# Shaping a minibinder against a Bacillota ACT domain protein

The target is an ACT domain protein from Bacillota.

Target sequence: MFIKQISIFLENTRGSLRALTELLGRNGVDLLAVSIADTQSFGILRCVVRGPEVGRAVQLLKEAGHSTRVNDVLCVAVEDRPAGLADVLAILDDNDIFIDYTYSFVRGRDKQALIILKLSDPSRALELFEKSGVGVLSQSEVDAL

Starting binder sequence: MEVTVDLWKQKGDRLFLSVDSERGLEHQVEARLIDGNRVEISIRENGRDYYFNAILEDGVVYAKEQ

Backbone model:
């Protein structure tokens, strides 16, 4: 199960997170997760909204002049215990799956933290998680948060 | 290595690109046009460098490994 992520190009990251969160918030789009990554010359803001709101969020962002992409990512439930994240990462490392980036949801569920993973070989990574009993949230499960 | 290249933005001869590798990793690249519409792109993945010749036509970037 992959979920949708919106990626937004930022020429200047100063004030951009505030501006983008205000735009989406004023239009009733709830941000479930957000992250900013800088390169040396520009930034990328990544966020997750509910699936039914993706199209509207992208349209709002484009009308405000932002270049955007929609990406598929994994949402993984991590047990709320000291080695919970480490157990998930060990599965990836043991199978030569690289992490491109990761960030957290604002809210978890049922004593689980929810994290976004962008991985190499994403279909294989999904299979490994399912076989290993690692919880992977569907889009509908994310939408219900 | 095969890649998909998307154009984030063009500012004159500067291109801001997202380069998605065949393994599913994302690379964020700034590059410059050469001779009108050509660009050279490089990425580093799994400890190895890959180089591509690309052309920009009507807002679309077409890339092929060197």
């Amino acid at each position: 199960m992959f979920i949708k992520q919106i990626s937004i190009f930022l020429e200047n990251t100063r004030g951009s997170l505030r501006a983008l969160t205000e735009l989406l918030g004023r239009n009733g789009v709830d941000l479930l997760a957000v992250s900013i990554a800088d390169t040396q010359s520009f930034g990328i803001l990544r966020c997750v909204v509910r699936g039914p709101e993706v199209g509207r969020a992208v349209q709002l962002l484009k009308e405000a002049g932002h270049s955007t992409r929609v990406n598929d990512v994994l949402c993984v439930a991590v047990e709320d215990r000291p080695a919970g994240l480490a157990d998930v990462l060990a599965i990836l490392d043991d199978n030569d799956i690289f992490i491109d980036y990761t960030y957290s949801f604002v809210r978890g569920r049922d004593k689980q933290a929810l994290i976004i993973l962008k991985l190499s070989d994403p279909s294989r990574a999904l299979e490994l998680f399912e076989k290993s009993g690692v919880g992977v949230l569907s889009q509908s499960e994310v939408d219900a948060l | 290595m095969e890649v998909t290249v998307d154009l984030w933005k063009q500012k004159g001869d500067r291109l801001f690109l997202s380069v998605d590798s065949e393994r599913g990793l994302e690379h964020q690249v700034e590059a410059r046009l050469i001779d009108g519409n050509r660009v050279e792109i490089s990425i580093r993945e799994n400890g190895r460098d890959y180089y591509f010749n690309a052309i920009l036509e009507d807002g679309v970037v077409y890339a092929k490994e060197q």

All structures, and all judgments that binding rises, falls or holds, are computed rather than measured.

## 1. D6→Q and G24→F

This mutant probably binds far worse than the starting design, our first reference. No reliable pose emerges. In the reference, binder D6 forms a salt bridge with target R69, which neutral glutamine cannot reproduce. Binder G24 lies near target K118 and L119, where a phenyl ring may not fit.

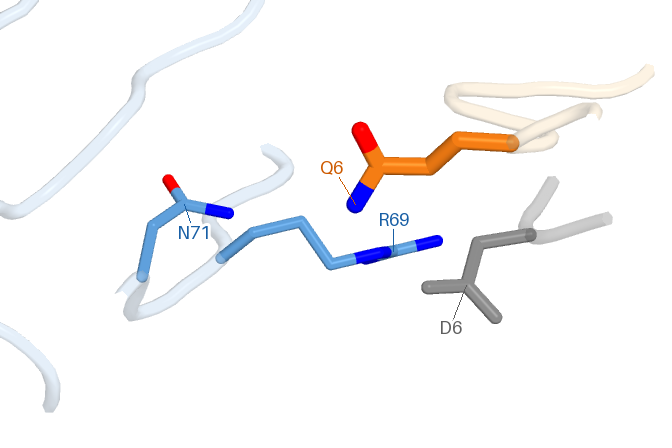
D6→Q near target R69 and N71, with the old side chain gray, the new one orange and target residues blue. The close-ups each come from a single predicted structure, whose polar contacts are dashed; the text counts only contacts that most of the models share.

## 2. D6→W and K11→R

These replacements give a predicted gain in affinity. On the binder's first strand, W6 gives up the salt bridge but still packs against target R69, plausibly because an indole ring suits arginine's flat, charged end. Binder R11 preserves the salt bridge to target E11, although binder K9 loses its own. Binder G24 gains a backbone hydrogen bond to target K118. Neither replacement can be credited alone, and both pass into the new reference.

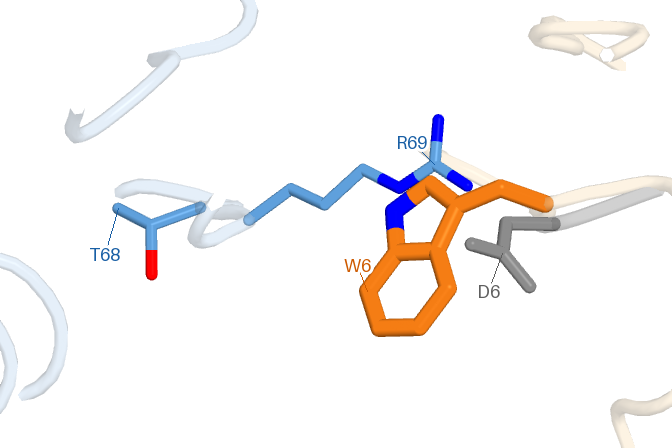
D6→W beside target T68 and R69.

## 3. W8→S, K9→L and D20→E

With these replacements, the binder is expected to bind much less tightly. Binder W8 spreads across target S7, F9, I44 and S67 through R69, whereas serine reaches only F9. Binder L9 adds packing on target E11, and binder E20 adds a salt bridge to target K118, but these apparently cannot offset the missing ring.

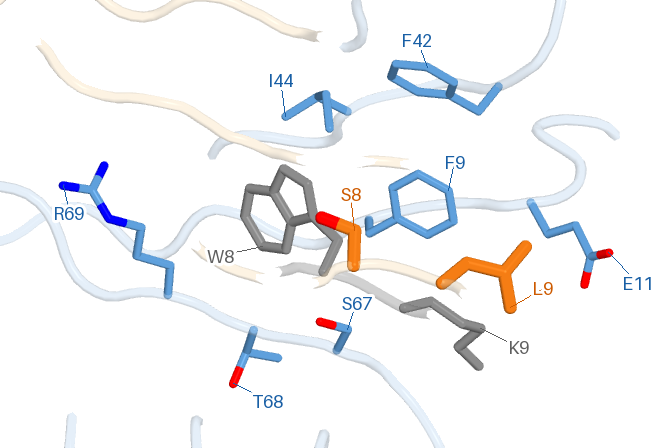
W8→S and K9→L with target F9, E11, F42, I44 and S67 through R69.

## 4. W8→I and F16→W

This pair plausibly weakens binding a great deal. Binder I8 keeps the backbone hydrogen bond to target S67 but packs only on F9. On the second strand, binder W16 touches target F42 and loses F9. Hydrophobicity alone seems insufficient here, and shape probably matters too.

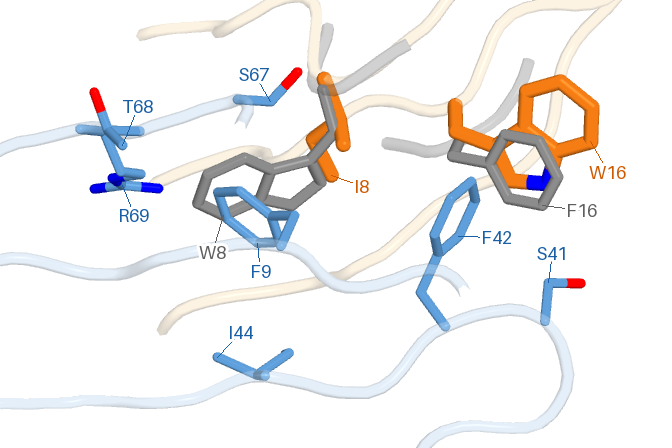
W8→I and F16→W around target F9, F42, I44 and R69.

## 5. K9→H and F16→E

The mutant probably binds far worse, and its placement is uncertain. In the reference, binder K9 packs on target F9, and binder F16 on F9 and F42. A carboxylate against these aromatic rings is a likely liability, though the histidine may contribute.

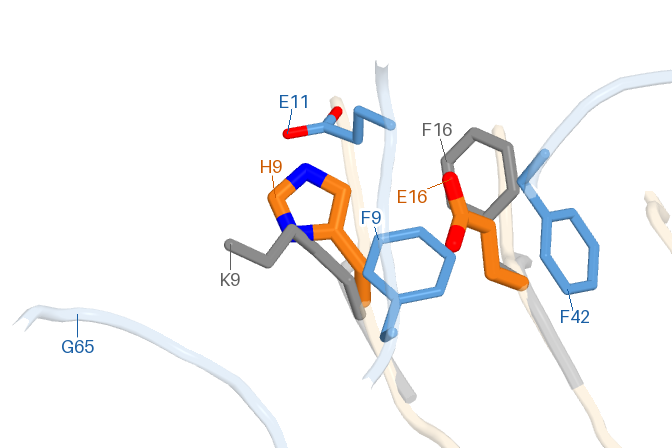
K9→H and F16→E, overlaid on the reference pose, near target F9, E11 and F42.

## 6. D20→Q, R23→Q and E30→Q

The prediction is a large loss in affinity. Binder Q20 loses the salt bridge to target R69. In the binder's loop, R23 bonds to the backbone of target D96, packs on F98 and S120, and pairs with D121 through both charge and backbone. Glutamine retains only F98. Binder Q30 still hydrogen-bonds to target S41, so the lost charge pairs are the likelier cause.

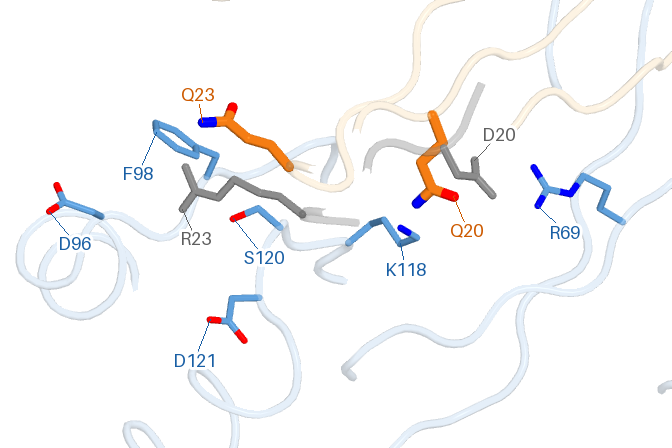
D20→Q and R23→Q with target R69, D96, F98 and D121.

## 7. F16→M and D20→W

Here the binder is expected to bind far less tightly. Binder M16 still meets target F9 and F42, though without an aromatic face. Binder W20 trades its salt bridge with target R69 for packing, and binder Q28 loses target I44. A similar trade accompanied a predicted gain at position 6, so a ring beside R69 is no general solution.

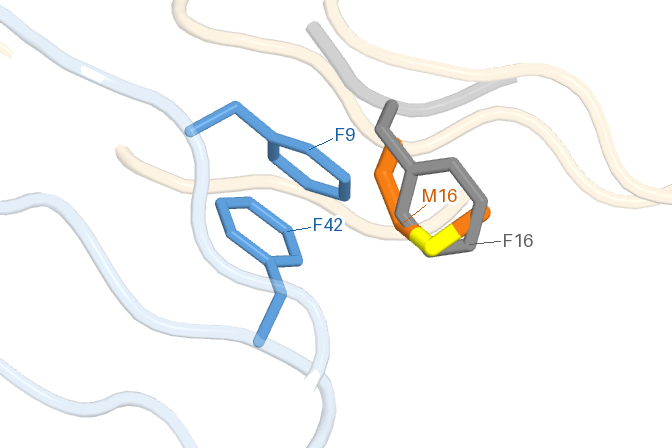
F16→M against target F9 and F42.

## 8. S18→T, G24→A and V29→T

With these in place, the binder plausibly binds better. Binder T18 packs on target R69, which serine only grazed. On the third strand, binder A24 keeps the backbone bond to target K118 and reaches P122. Each added methyl group may fill a small gap. Binder E26 also gains a salt bridge to target R69 and packing on Y101, while binder T29, like valine, hardly meets target F42. All three replacements enter the new reference, their separate contributions unknown.

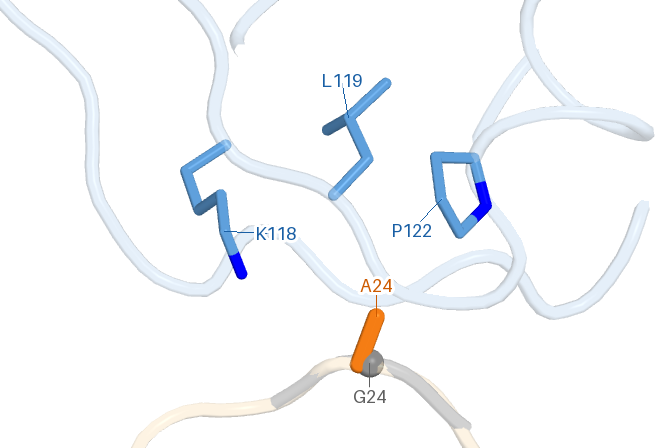
G24→A beside target K118, L119 and P122.

## 9. W6→E, S21→T and A24→G

This mutant probably binds much worse. Binder E6 forms a salt bridge with target R69, but binder T18 and D20 lose their hold on that arginine. Binder G24 loses both the bond to target K118 and the packing on P122. Position 21 makes no lasting contact with either side chain, so the other replacements are the stronger suspects.

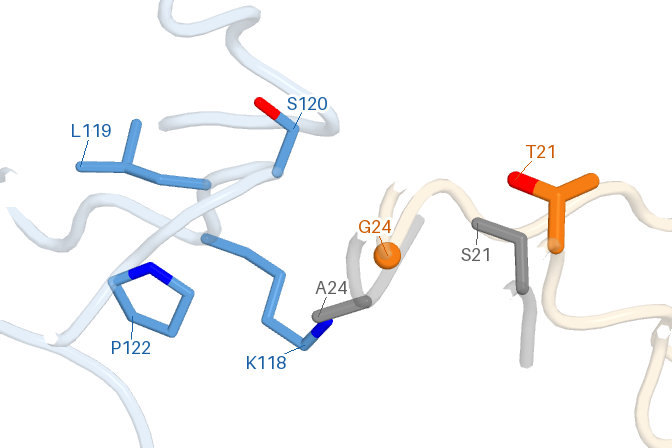
A24→G and S21→T, shown with target K118 through S120 and P122.

## 10. R11→Y, R23→M and Q28→A

The computed result is a loss in affinity, though a more moderate one. Binder Y11 exchanges the salt bridge to target E11 for a hydrogen bond and packing. Binder M23 keeps target S120 and the backbone bond to D121, but loses D96, F98 and the charge pair. Binder A28 retains target F42 while giving up T39 and I44. The surviving contacts may cushion the loss.

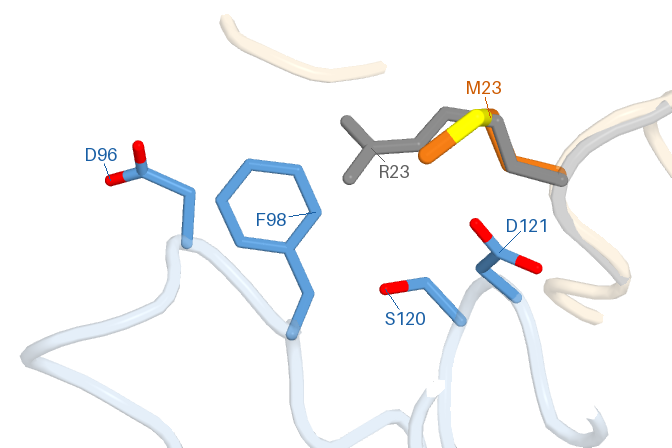
R23→M near target D96, F98, S120 and D121.

## 11. R23→Y and E30→D

The binder is now expected to bind much less tightly, and no dependable pose is found. Tyrosine cannot reproduce the salt bridge from binder R23 to target D121. Binder E30 only brushes target S41 in the reference, which points tentatively to position 23.

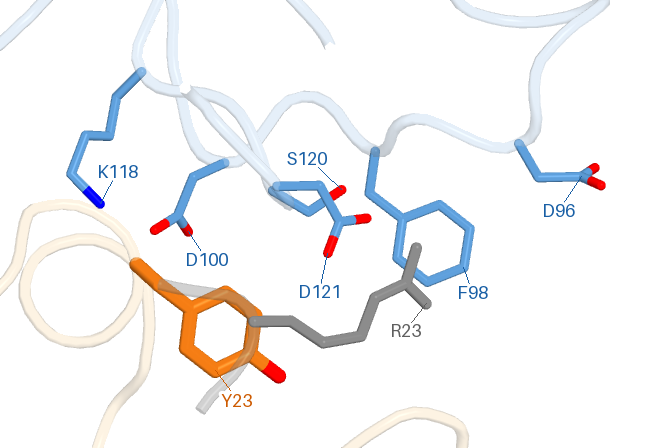
R23→Y, overlaid on the reference pose, near target D96, F98, S120 and D121.

## 12. F16→I, L17→M and L25→F

These replacements plausibly weaken binding sharply. Binder I16 still packs on target F9 and F42, and position 17 has little contact to lose. Binder L25 rests on target F98, D100 and S120, whereas phenylalanine only skims D100, suggesting a poor fit. Binder T18 and D20 also lose target R69.

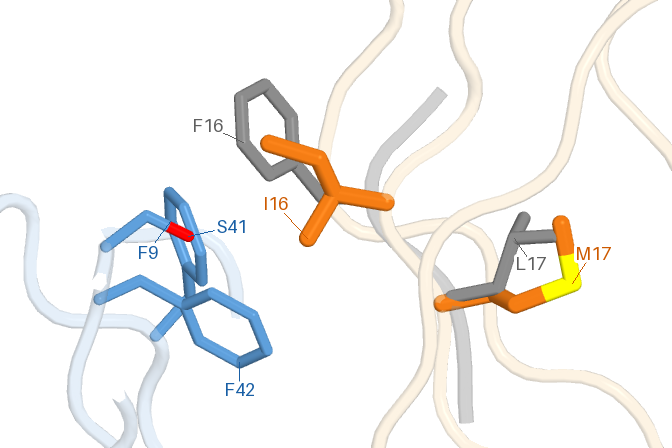
F16→I and L17→M with target F9, S41 and F42.

## 13. R11→I, L25→M and E30→D

This mutant probably binds far worse, with no trustworthy pose. Binder I11 has no charge to pair with target E11, and methionine may fit against target F98 less well than the branched binder L25. The shortened side chain at binder position 30 cannot be excluded as a cause.

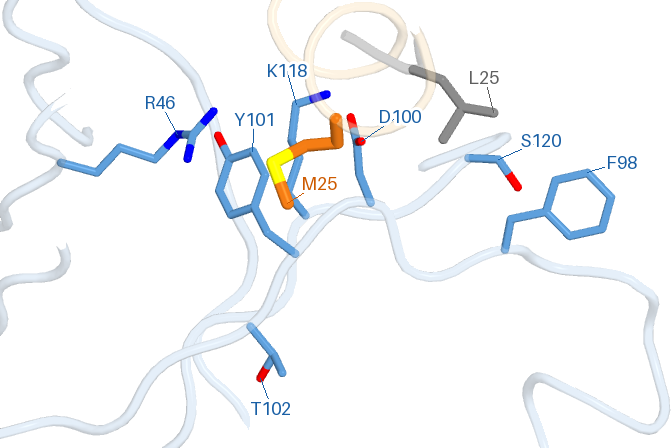
L25→M, overlaid on the reference pose, near target F98, D100, K118 and S120.

## 14. W6→D and Q28→H

A large loss in affinity is predicted. Binder H28 preserves packing on target T39, F42 and I44 and adds a hydrogen bond to R46. Binder D6 regains its salt bridge to target R69, but binder T18 and E26 lose contact with that residue. As in mutant 9, an acid at position 6 may unsettle the arrangement around R69.

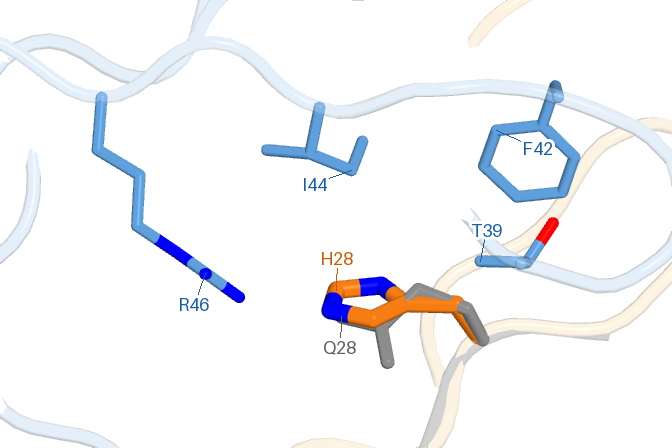
Q28→H among target T39, F42, I44 and R46.

## 15. E26→V, E30→M and N46→I

With this set, far weaker binding is expected, and the pose is unresolved. Binder E26, despite lying near the like-charged target D100, forms salt bridges with target R46, R69 and K118 and a hydrogen bond to Y101. Valine's side chain can supply none of these. That probably outweighs changes at binder E30, near target S41, and binder N46, which packs on target F98.

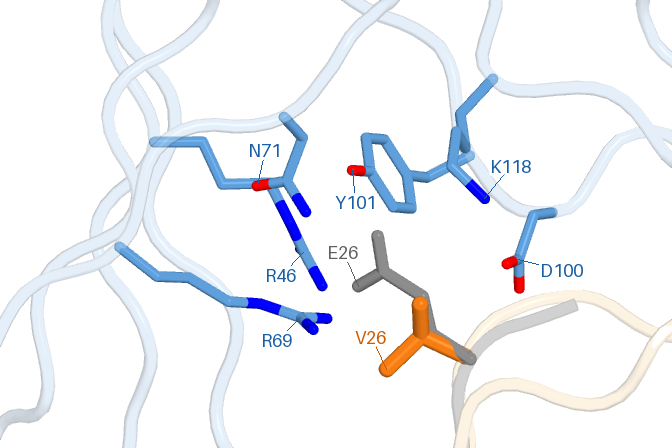
E26→V, overlaid on the reference pose, near target R46, R69, Y101 and K118.

## 16. R11→K and A24→V

This pair plausibly makes binding much worse. Binder K11 keeps the salt bridge to target E11, but binder V24 loses both target K118 and P122, and neighboring binder R23 loses its bond to target D96. Together with mutant 1, this suggests little room at position 24 for anything larger than alanine.

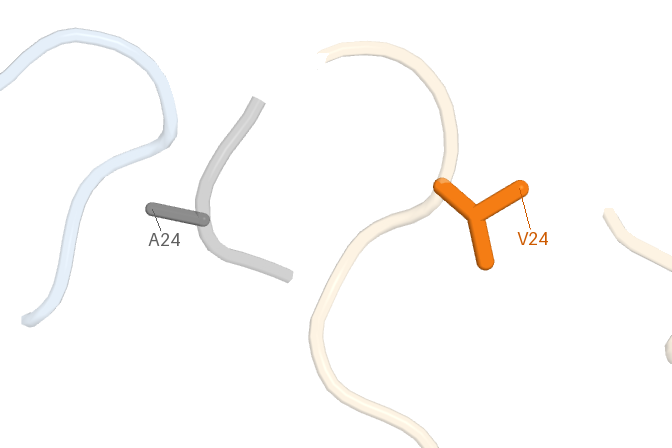
A24→V, with the old binder overlaid on the new pose and no target residue close enough to draw.

## 17. W6→D, R11→K and T29→V

The mutant probably binds far worse and cannot be placed reliably. It removes the binder's ring from target R69, changes the partner of target E11, and alters a position that scarcely meets target F42. All three replacements restore starting residues, so the reference contacts do not fully explain the result. The value of binder T18 and A24 may depend on their surroundings.

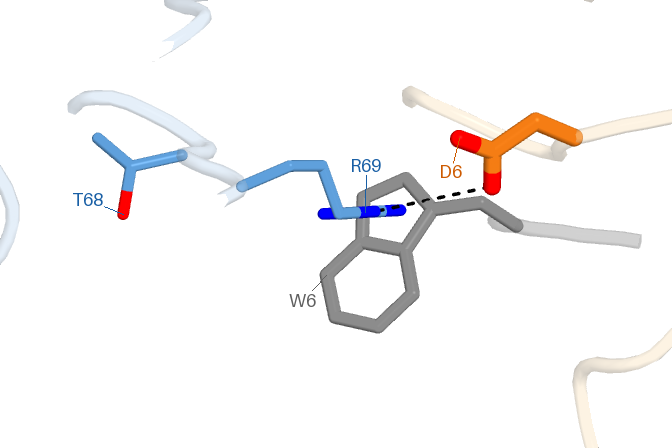
W6→D beside target T68 and R69.

## The resulting design

Mutant 8 is the best overall, carrying D6→W, K11→R, S18→T, G24→A and V29→T. Its interface is modelled with confidence, and it is predicted to bind far better than the starting design.

Final binder sequence: MEVTVWLWKQRGDRLFLTVDSERALEHQTEARLIDGNRVEISIRENGRDYYFNAILEDGVVYAKEQ

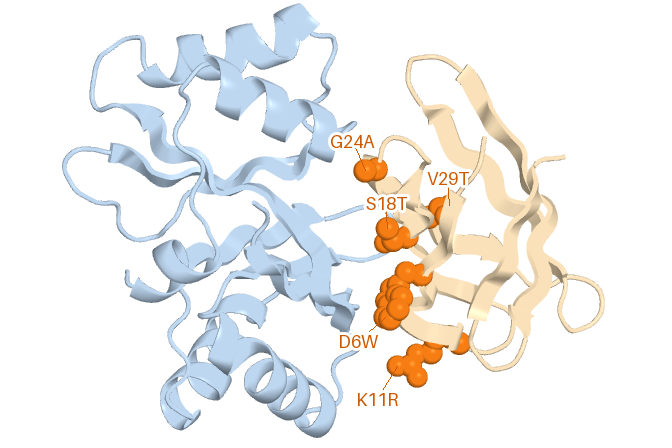
The final complex, with the target pale blue, the binder pale orange and side chains that differ from the start as orange spheres.

## What the predictions favor

Because replacements were always combined, each preference is an inference. The target surface around F9, F42 and I44 favors aromatic cover from binder W8 and F16, with binder Q28 alongside. Target R69 favors a mixed setting of binder W6, T18 and D20, while binder E26 supplies a negative charge among target R46, R69 and K118.

Positive side chains suit target E11 and D121, supplied by binder R11 and R23. Binder L25 offers a branched aliphatic fit against target F98 and S120, and A24 a small side chain beside target P122.

The predictions discourage shrinking binder W8, replacing F16 or L25, enlarging A24, returning an acid to position 6, and removing the charges at positions 11, 20, 23 and 26.